Student: The target is peptidyl-prolyl cis-trans isomerase, and the binder is an 80-residue miniprotein.
Target sequence: MKKAIIATAKGEIELELFDKEAPNTVANFEKLATSGYYDGLIFHRVIPNFMIQGGCPDGTGCGGPGYHIDCEINSHKHGTGALSMAHAGKNTGGSQFFITHCPQRHLDGVHTVFGNVVKGQDVVDSIKMGDKMESVRVVDEA
Starting binder sequence: DLEEELRELEERFSPEAVRRLRRAMRRLRRLARRGRIGDEEFYEVLNEAFEGMPAEYAEEFYDFLQGYWSFLRREARRRR

Predicted starting complex, target first:
Amino acid sequence: MKKAIIATAKGEIELELFDKEAPNTVANFEKLATSGYYDGLIFHRVIPNFMIQGGCPDGTGCGGPGYHIDCEINSHKHGTGALSMAHAGKNTGGSQFFITHCPQRHLDGVHTVFGNVVKGQDVVDSIKMGDKMESVRVVDEA
Amino acid sequence: DLEEELRELEERFSPEAVRRLRRAMRRLRRLARRGRIGDEEFYEVLNEAFEGMPAEYAEEFYDFLQGYWSFLRREARRRR
Repeated sequence: MKKAIIATAKGEIELELFDKEAPNTVANFEKLATSGYYDGLIFHRVIPNFMIQGGCPDGTGCGGPGYHIDCEINSHKHGTGALSMAHAGKNTGGSQFFITHCPQRHLDGVHTVFGNVVKGQDVVDSIKMGDKMESVRVVDEA
Repeated sequence: DLEEELRELEERFSPEAVRRLRRAMRRLRRLARRGRIGDEEFYEVLNEAFEGMPAEYAEEFYDFLQGYWSFLRREARRRR
């Protein structure tokens, strides 16, 4: 099982990654994380009682890695701490992702859920706009 | 276009939510006129404006204020 670890000044967020249900999305996220792409990027869009969103290389919400990936819609739902791919329409995801504060079931079937928080939801809940991802790592767990 | 979008928001949201939005707009405009057009200025205004705001208001206000900030930044750059 793959896990992501997002380190912030407010603590670590640990997430299980759903590499069986969203293999290309997880592979893309892992590639970007491992290459240091997310290191130093911020959560540029933080909406109370909804989600935190980051992974934009220029912090504007309009940026990405120069390519898109297809949606991998699956049976995982936007519950509390869902890790999901941001996009500007079907099959337009790139590097941006969001993590939910609480259930957001109206997003089910629209965004690829590719992980979920297993530890550090309190850190997710404390993130404010402008807070940095000091590092994003992906590790394999037995 | 921003004025039309603002009017549509004002028709759907509480007077208090509208006052928060307009206060945020004024703060952003003052910052832009003083040449302070960085991302940190935007984050400070939004973080304050969103304290205690319900999610449905905050999302639409974020989208509007981001567009407004983009407009203000472009205007500030043209005047220099």
All the structures and binding outcomes discussed here are computed predictions; none of them was measured in an experiment.

The first design makes two swaps in the binder's helix 3: D to E at position 39 and L to F at position 46. How does it fare?

Tutor: It ranks far worse than the start, so neither swap is kept. In the start, the binder's L46 rests against the target's M129, while D39 only grazes the target's D58. With both swaps in, the model no longer settles on a dependable placement for the binder. The larger ring at 46 may not fit beside M129, but the swaps came together, so the blame can't be assigned.

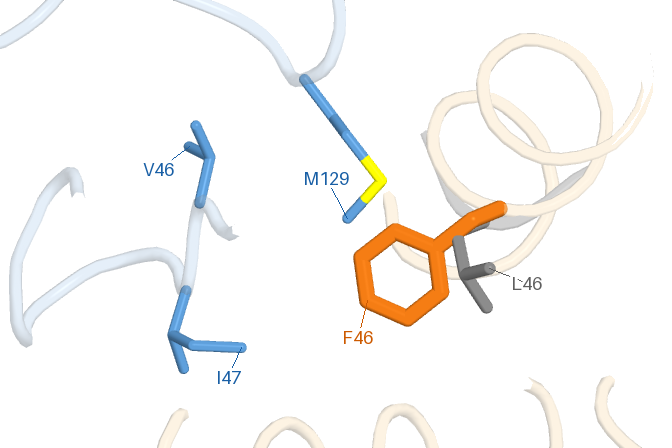
Close-up of L46F in the binder, with the old side chain gray, the new one orange, and the target's V46, I47 and M129 blue. Each close-up shows one of several predicted models, with close polar atoms joined by dashes; a bond that most other predictions lack is treated as absent in the text.

Student: Next is Y to F at position 43, also in helix 3. What does losing only a hydroxyl do?

Tutor: The modelled interaction gets stronger, and F43 carries forward. Y43 touches the target's I42, M129 and G130, and its side chain hydrogen-bonds to the backbone of G59. F43 gives up that bond, keeps the three contacts and adds H44. A plausible reading is that a fully nonpolar ring suits this mostly nonpolar patch better than one carrying a polar group.

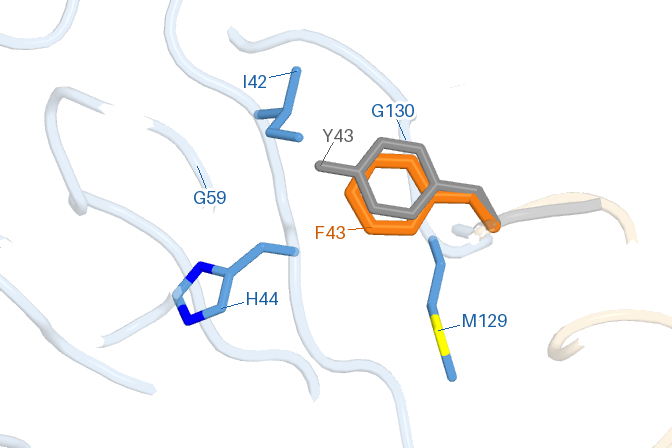
Close-up of Y43F in the binder, with the target's I42, H44, G59, M129 and G130.

Student: Now two swaps together: A to L at position 49, in helix 3, and P to T at position 54, in the loop before helix 4.

Tutor: This design comes out ahead in the prediction, and both swaps are kept. Yet neither position has a lasting contact with the target, before or after. The one recorded change is elsewhere: the binder's A58 now sits against the target's P48. The contacts don't really explain the gain, and nothing separates the two swaps.

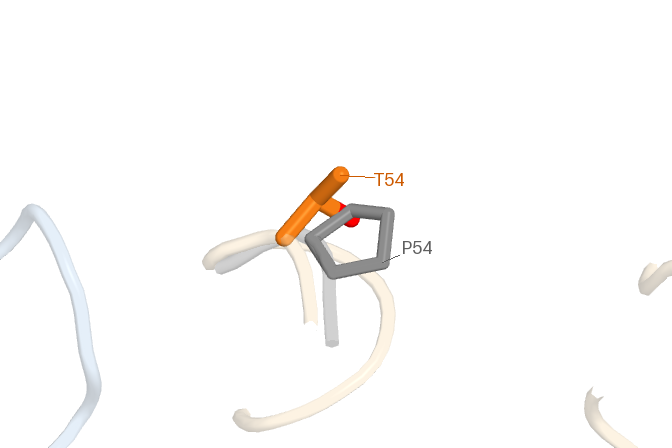
Close-up of P54T in the binder, with no target residue near enough to be drawn.

Student: What about L to M at position 46, this time alone?

Tutor: Predicted affinity is lower, so L46 stays. Both side chains lie against the target's M129, and with M46 the binder's F50 even picks up the target's I47. The contact list therefore doesn't account for the drop; it only shows that keeping a nonpolar side chain on M129 isn't enough.

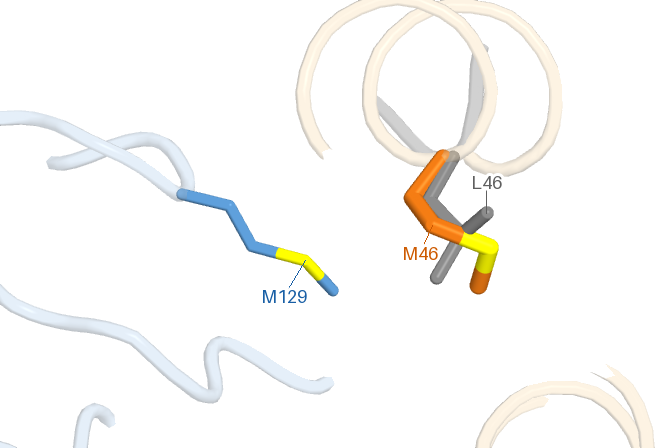
Close-up of L46M in the binder, with the target's M129.

Student: The next design changes A to I at position 58, in helix 4.

Tutor: It is predicted to destabilize the complex badly, and A58 is retained. The small alanine sits against the target's P48. With isoleucine there, no trustworthy placement emerges. The likely problem is size: there may be no room for a bulkier side chain so close to P48.

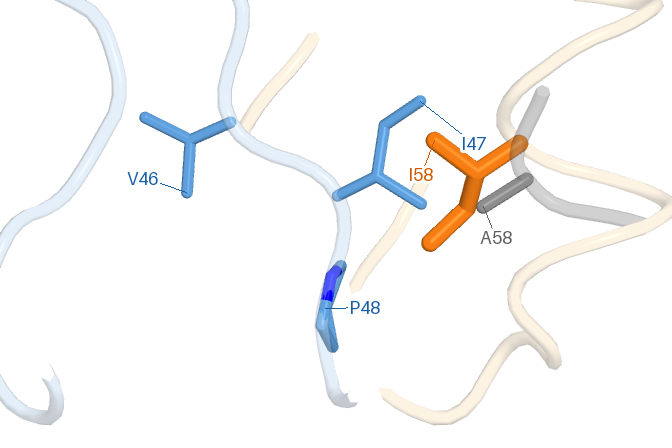
Close-up of A58I in the binder, with the target's V46, I47 and P48.

Student: And M to L at position 53, in the loop between helices 3 and 4?

Tutor: It ranks worse than the best design so far, so M53 remains. M53 makes only glancing contact with the target's P48 and N49, and L53 has no lasting contact at all. Leucine is the shorter side chain, which may be why that light touch disappears.

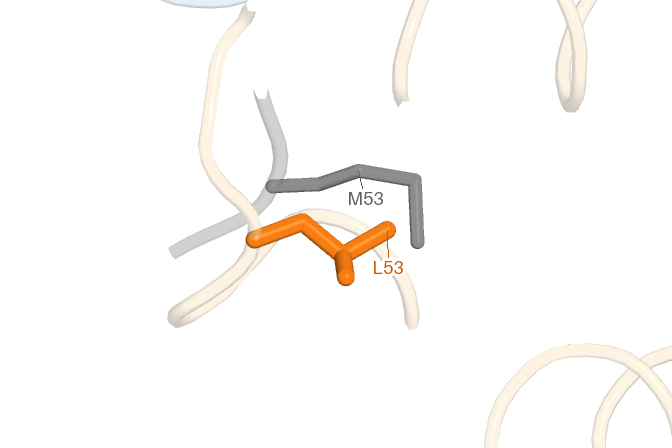
Close-up of M53L in the binder, with no target residue near enough to be drawn.

Student: Here is another pair: A to V at position 32, in helix 2, and F back to Y at position 43.

Tutor: The pair falls behind in the prediction and is dropped. Position 32 has no lasting target contact with either residue. At 43, tyrosine regains the hydrogen bond to the backbone of the target's G59 but loses H44. That trade may be the cause, though this design alone can't rule out a contribution from A32V.

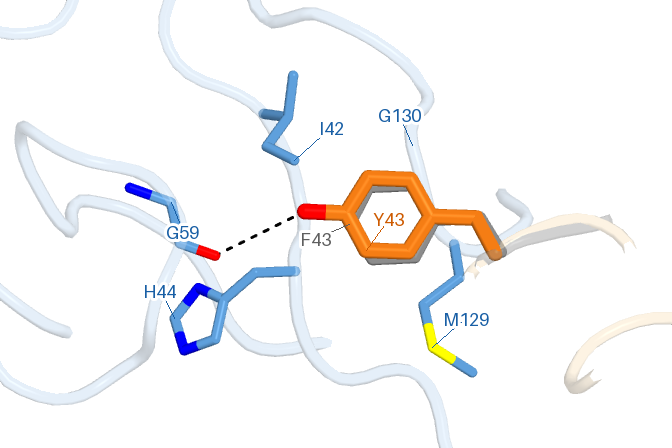
Close-up of F43Y in the binder, from the design that also carries A32V, with the target's I42, H44, G59, M129 and G130.

Student: Then consider F to Y at position 43 by itself.

Tutor: The modelled interaction weakens again, and F43 stays. The contact changes are the same: the bond to G59 returns and H44 is lost. With no second swap to confuse matters, the prediction clearly prefers phenylalanine here. Apparently the extra hydrogen bond doesn't repay the cost of placing a polar group in this patch.

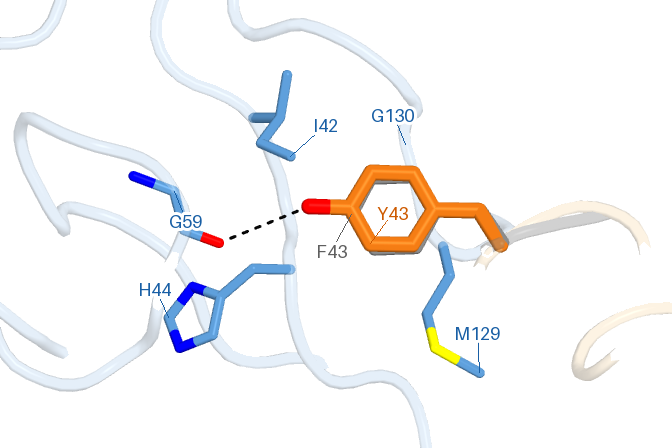
Close-up of F43Y as a single swap in the binder, with the target's I42, H44, G59, M129 and G130.

Student: Moving to helix 4, the next design swaps Y to M at position 62.

Tutor: Predicted affinity is much lower, and Y62 is kept. The side chain of Y62 hydrogen-bonds to the backbone of the target's H44 and lies against R45, I47 and M129. M62 keeps only R45 and M129. Elsewhere, the binder's N47 gains contact with K128, which doesn't make up for it. Methionine has neither a hydroxyl nor a ring, which probably explains the loss.

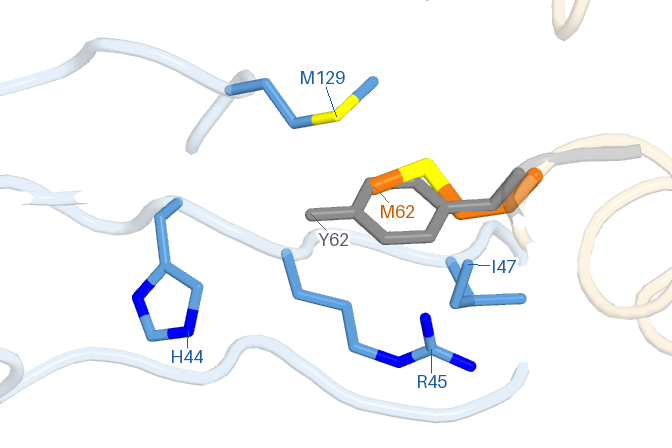
Close-up of Y62M in the binder, with the target's H44, R45, I47 and M129.

Student: How does F to A at position 43 do?

Tutor: Far worse than the best design so far, so it goes no further. F43 covers the target's I42, H44, M129 and G130, while A43 reaches only M129. Nearby, the binder's F42 gains contact with M129 and the binder's F50 loses it. Alanine is most likely too small to fill the space.

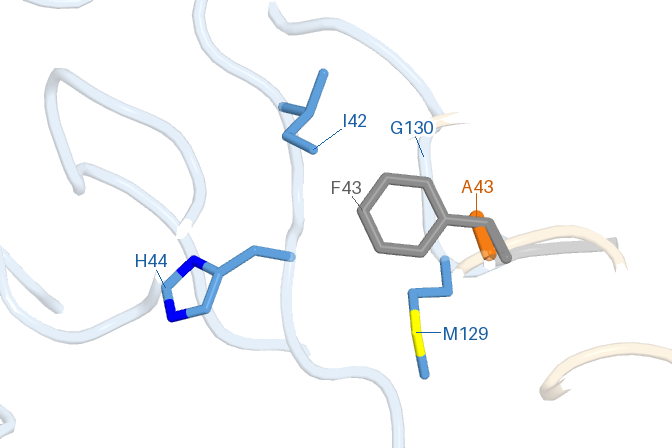
Close-up of F43A in the binder, with the target's I42, H44, M129 and G130.

Student: Two swaps again: L to R at position 46 and A to F at position 58.

Tutor: The complex is predicted to be strongly destabilized, and both swaps are discarded. L46 had rested on the target's M129 and A58 on its P48; now the binder has no reliable placement. A charge beside M129 and a large ring beside P48 both look unfavorable, but the design can't say how much each one matters.

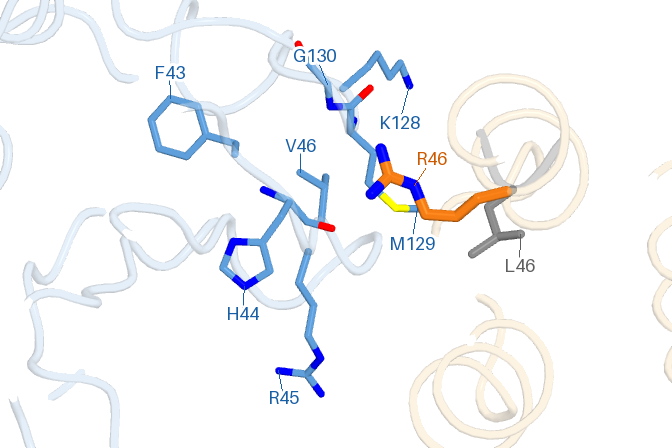
Close-up of L46R in the binder, laid onto the earlier design's pose, with the target's F43, H44, R45, V46, K128, M129 and G130.

Student: What if L becomes F at position 46 while A becomes N at position 55, at the start of helix 4?

Tutor: This one drops far behind in the prediction, and neither swap survives. L46 again loses its place on the target's M129. A55 had only light contact with the target's I47, P48, N49 and F50, and the model finds no dependable pose with N55. Added bulk at either site could be responsible, and the two effects can't be separated.

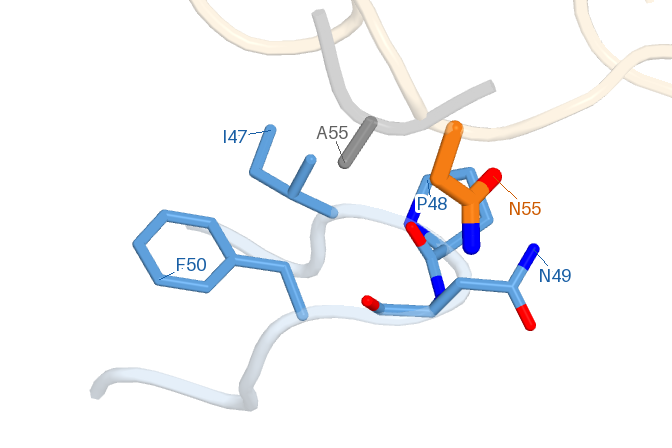
Close-up of A55N in the binder, laid onto the earlier design's pose, with the target's I47, P48, N49 and F50.

Student: Back to position 43, with F to M.

Tutor: The modelled interaction becomes much weaker, so F43 holds its place. M43 still touches the target's I42 and M129 but loses H44 and G130. The binder's F50 gains I47, without rescuing the design. Since methionine is also nonpolar and fairly large, the aromatic ring itself seems to matter.

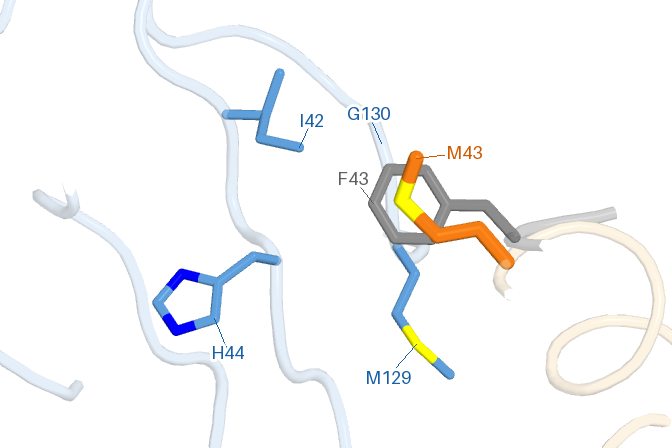
Close-up of F43M in the binder, with the target's I42, H44, M129 and G130.

Student: Now E to W at position 59, in helix 4.

Tutor: It ranks far worse, and E59 stays. E59 forms a salt bridge with the target's R45 and also lies against I47 and F50. With W59, no believable pose remains. Tryptophan has no negative charge to pair with R45, and its size may add to the trouble.

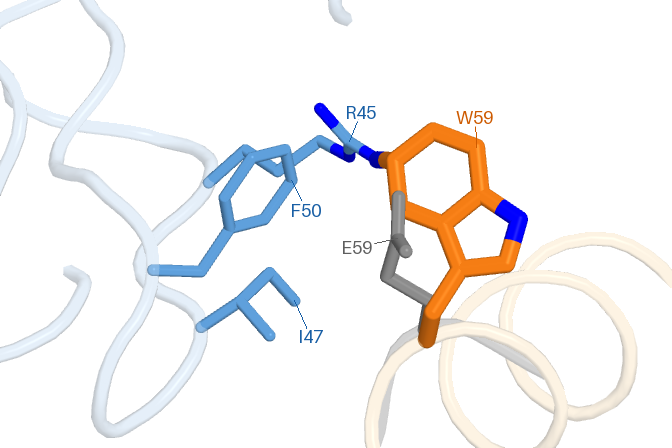
Close-up of E59W in the binder, with the target's R45, I47 and F50.

Student: And A to W at position 55?

Tutor: Predicted affinity falls sharply, so A55 is kept. Here the swap does create contacts: W55 lies against the target's F50 and H106, where A55 only brushed I47, P48, N49 and F50. More contact from one side chain hasn't helped. Perhaps its bulk disturbs the close fit around it.

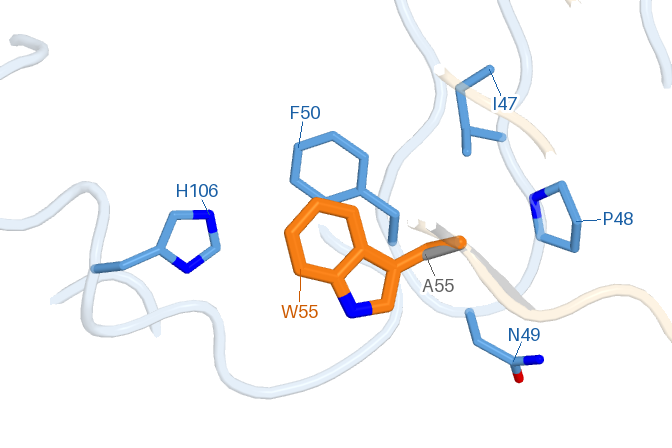
Close-up of A55W in the binder, with the target's I47, P48, N49, F50 and H106.

Student: The next design puts M in place of D at position 39, in helix 3.

Tutor: It is predicted to stabilize the complex, and M39 joins the best design so far. D39 has no lasting contact with the target, whereas M39 settles against T60. The longer, uncharged side chain probably reaches a surface that aspartate leaves uncovered.

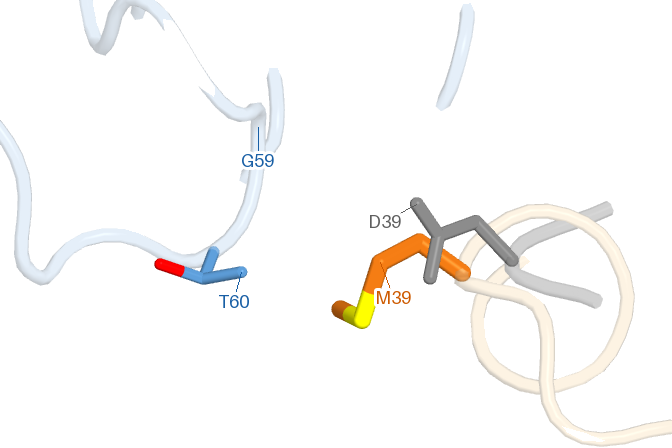
Close-up of D39M in the binder, with the target's G59 and T60.

Student: Next come F to L at position 43 and L to R at position 46, made together.

Tutor: The pair ranks far worse, and both swaps are rejected. F43's contacts with the target's I42, H44, M129 and G130 and L46's contact with M129 are no longer supported by a dependable pose. Losing the ring and adding a charge may both hurt, but their shares are unknown.

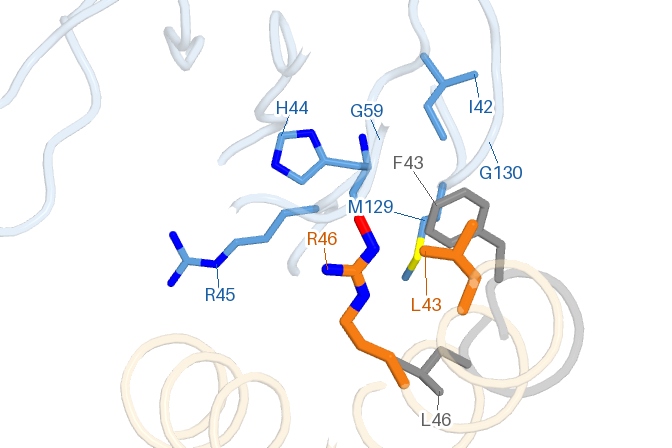
Close-up of F43L and L46R in the binder, with the target's I42, H44, R45, G59, M129 and G130.

Student: So which design finishes best?

Tutor: The one carrying Y43F, A49L, P54T and D39M, which is predicted to bind far better than the start.
Final binder sequence: DLEEELRELEERFSPEAVRRLRRAMRRLRRLARRGRIGMEEFFEVLNELFEGMTAEYAEEFYDFLQGYWSFLRREARRRR

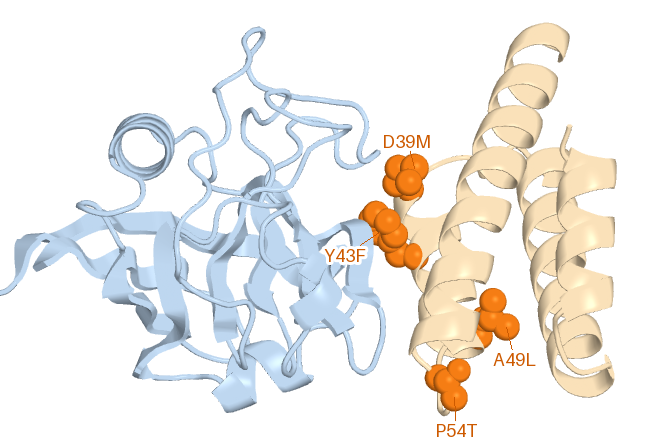
The whole final complex, with the target pale blue, the binder pale orange, and the side chains that differ from the start shown as orange spheres.

Student: What does this target want from a binder?

Tutor: The predictions favor a nonpolar core on helix 3, flanked by specific polar contacts from helix 4. Position 43 wants phenylalanine: tyrosine ranks worse, alanine and methionine much worse, and leucine fails in a pair. Position 46 favors leucine against the target's M129. Methionine is worse there, while phenylalanine and arginine appear only in failed pairs, so their own effects are less certain.

On helix 4, Y62 offers both a ring and a hydrogen bond to the backbone of the target's H44, and methionine can't replace it. E59 supplies the negative charge that pairs with the target's R45. Positions 55 and 58 favor alanine: tryptophan at 55 and isoleucine at 58 each fail alone, so avoid bulk near the target's P48 and N49. At the edge, methionine at 39 helps, probably by covering the target's T60, and methionine at 53 is preferred to leucine.

The binder's N47, F50 and Q66 also touch the target in the final model, but no swap tests them. The gain from A49L and P54T remains unexplained. Above all, extra contacts don't guarantee a better prediction, as W55 shows.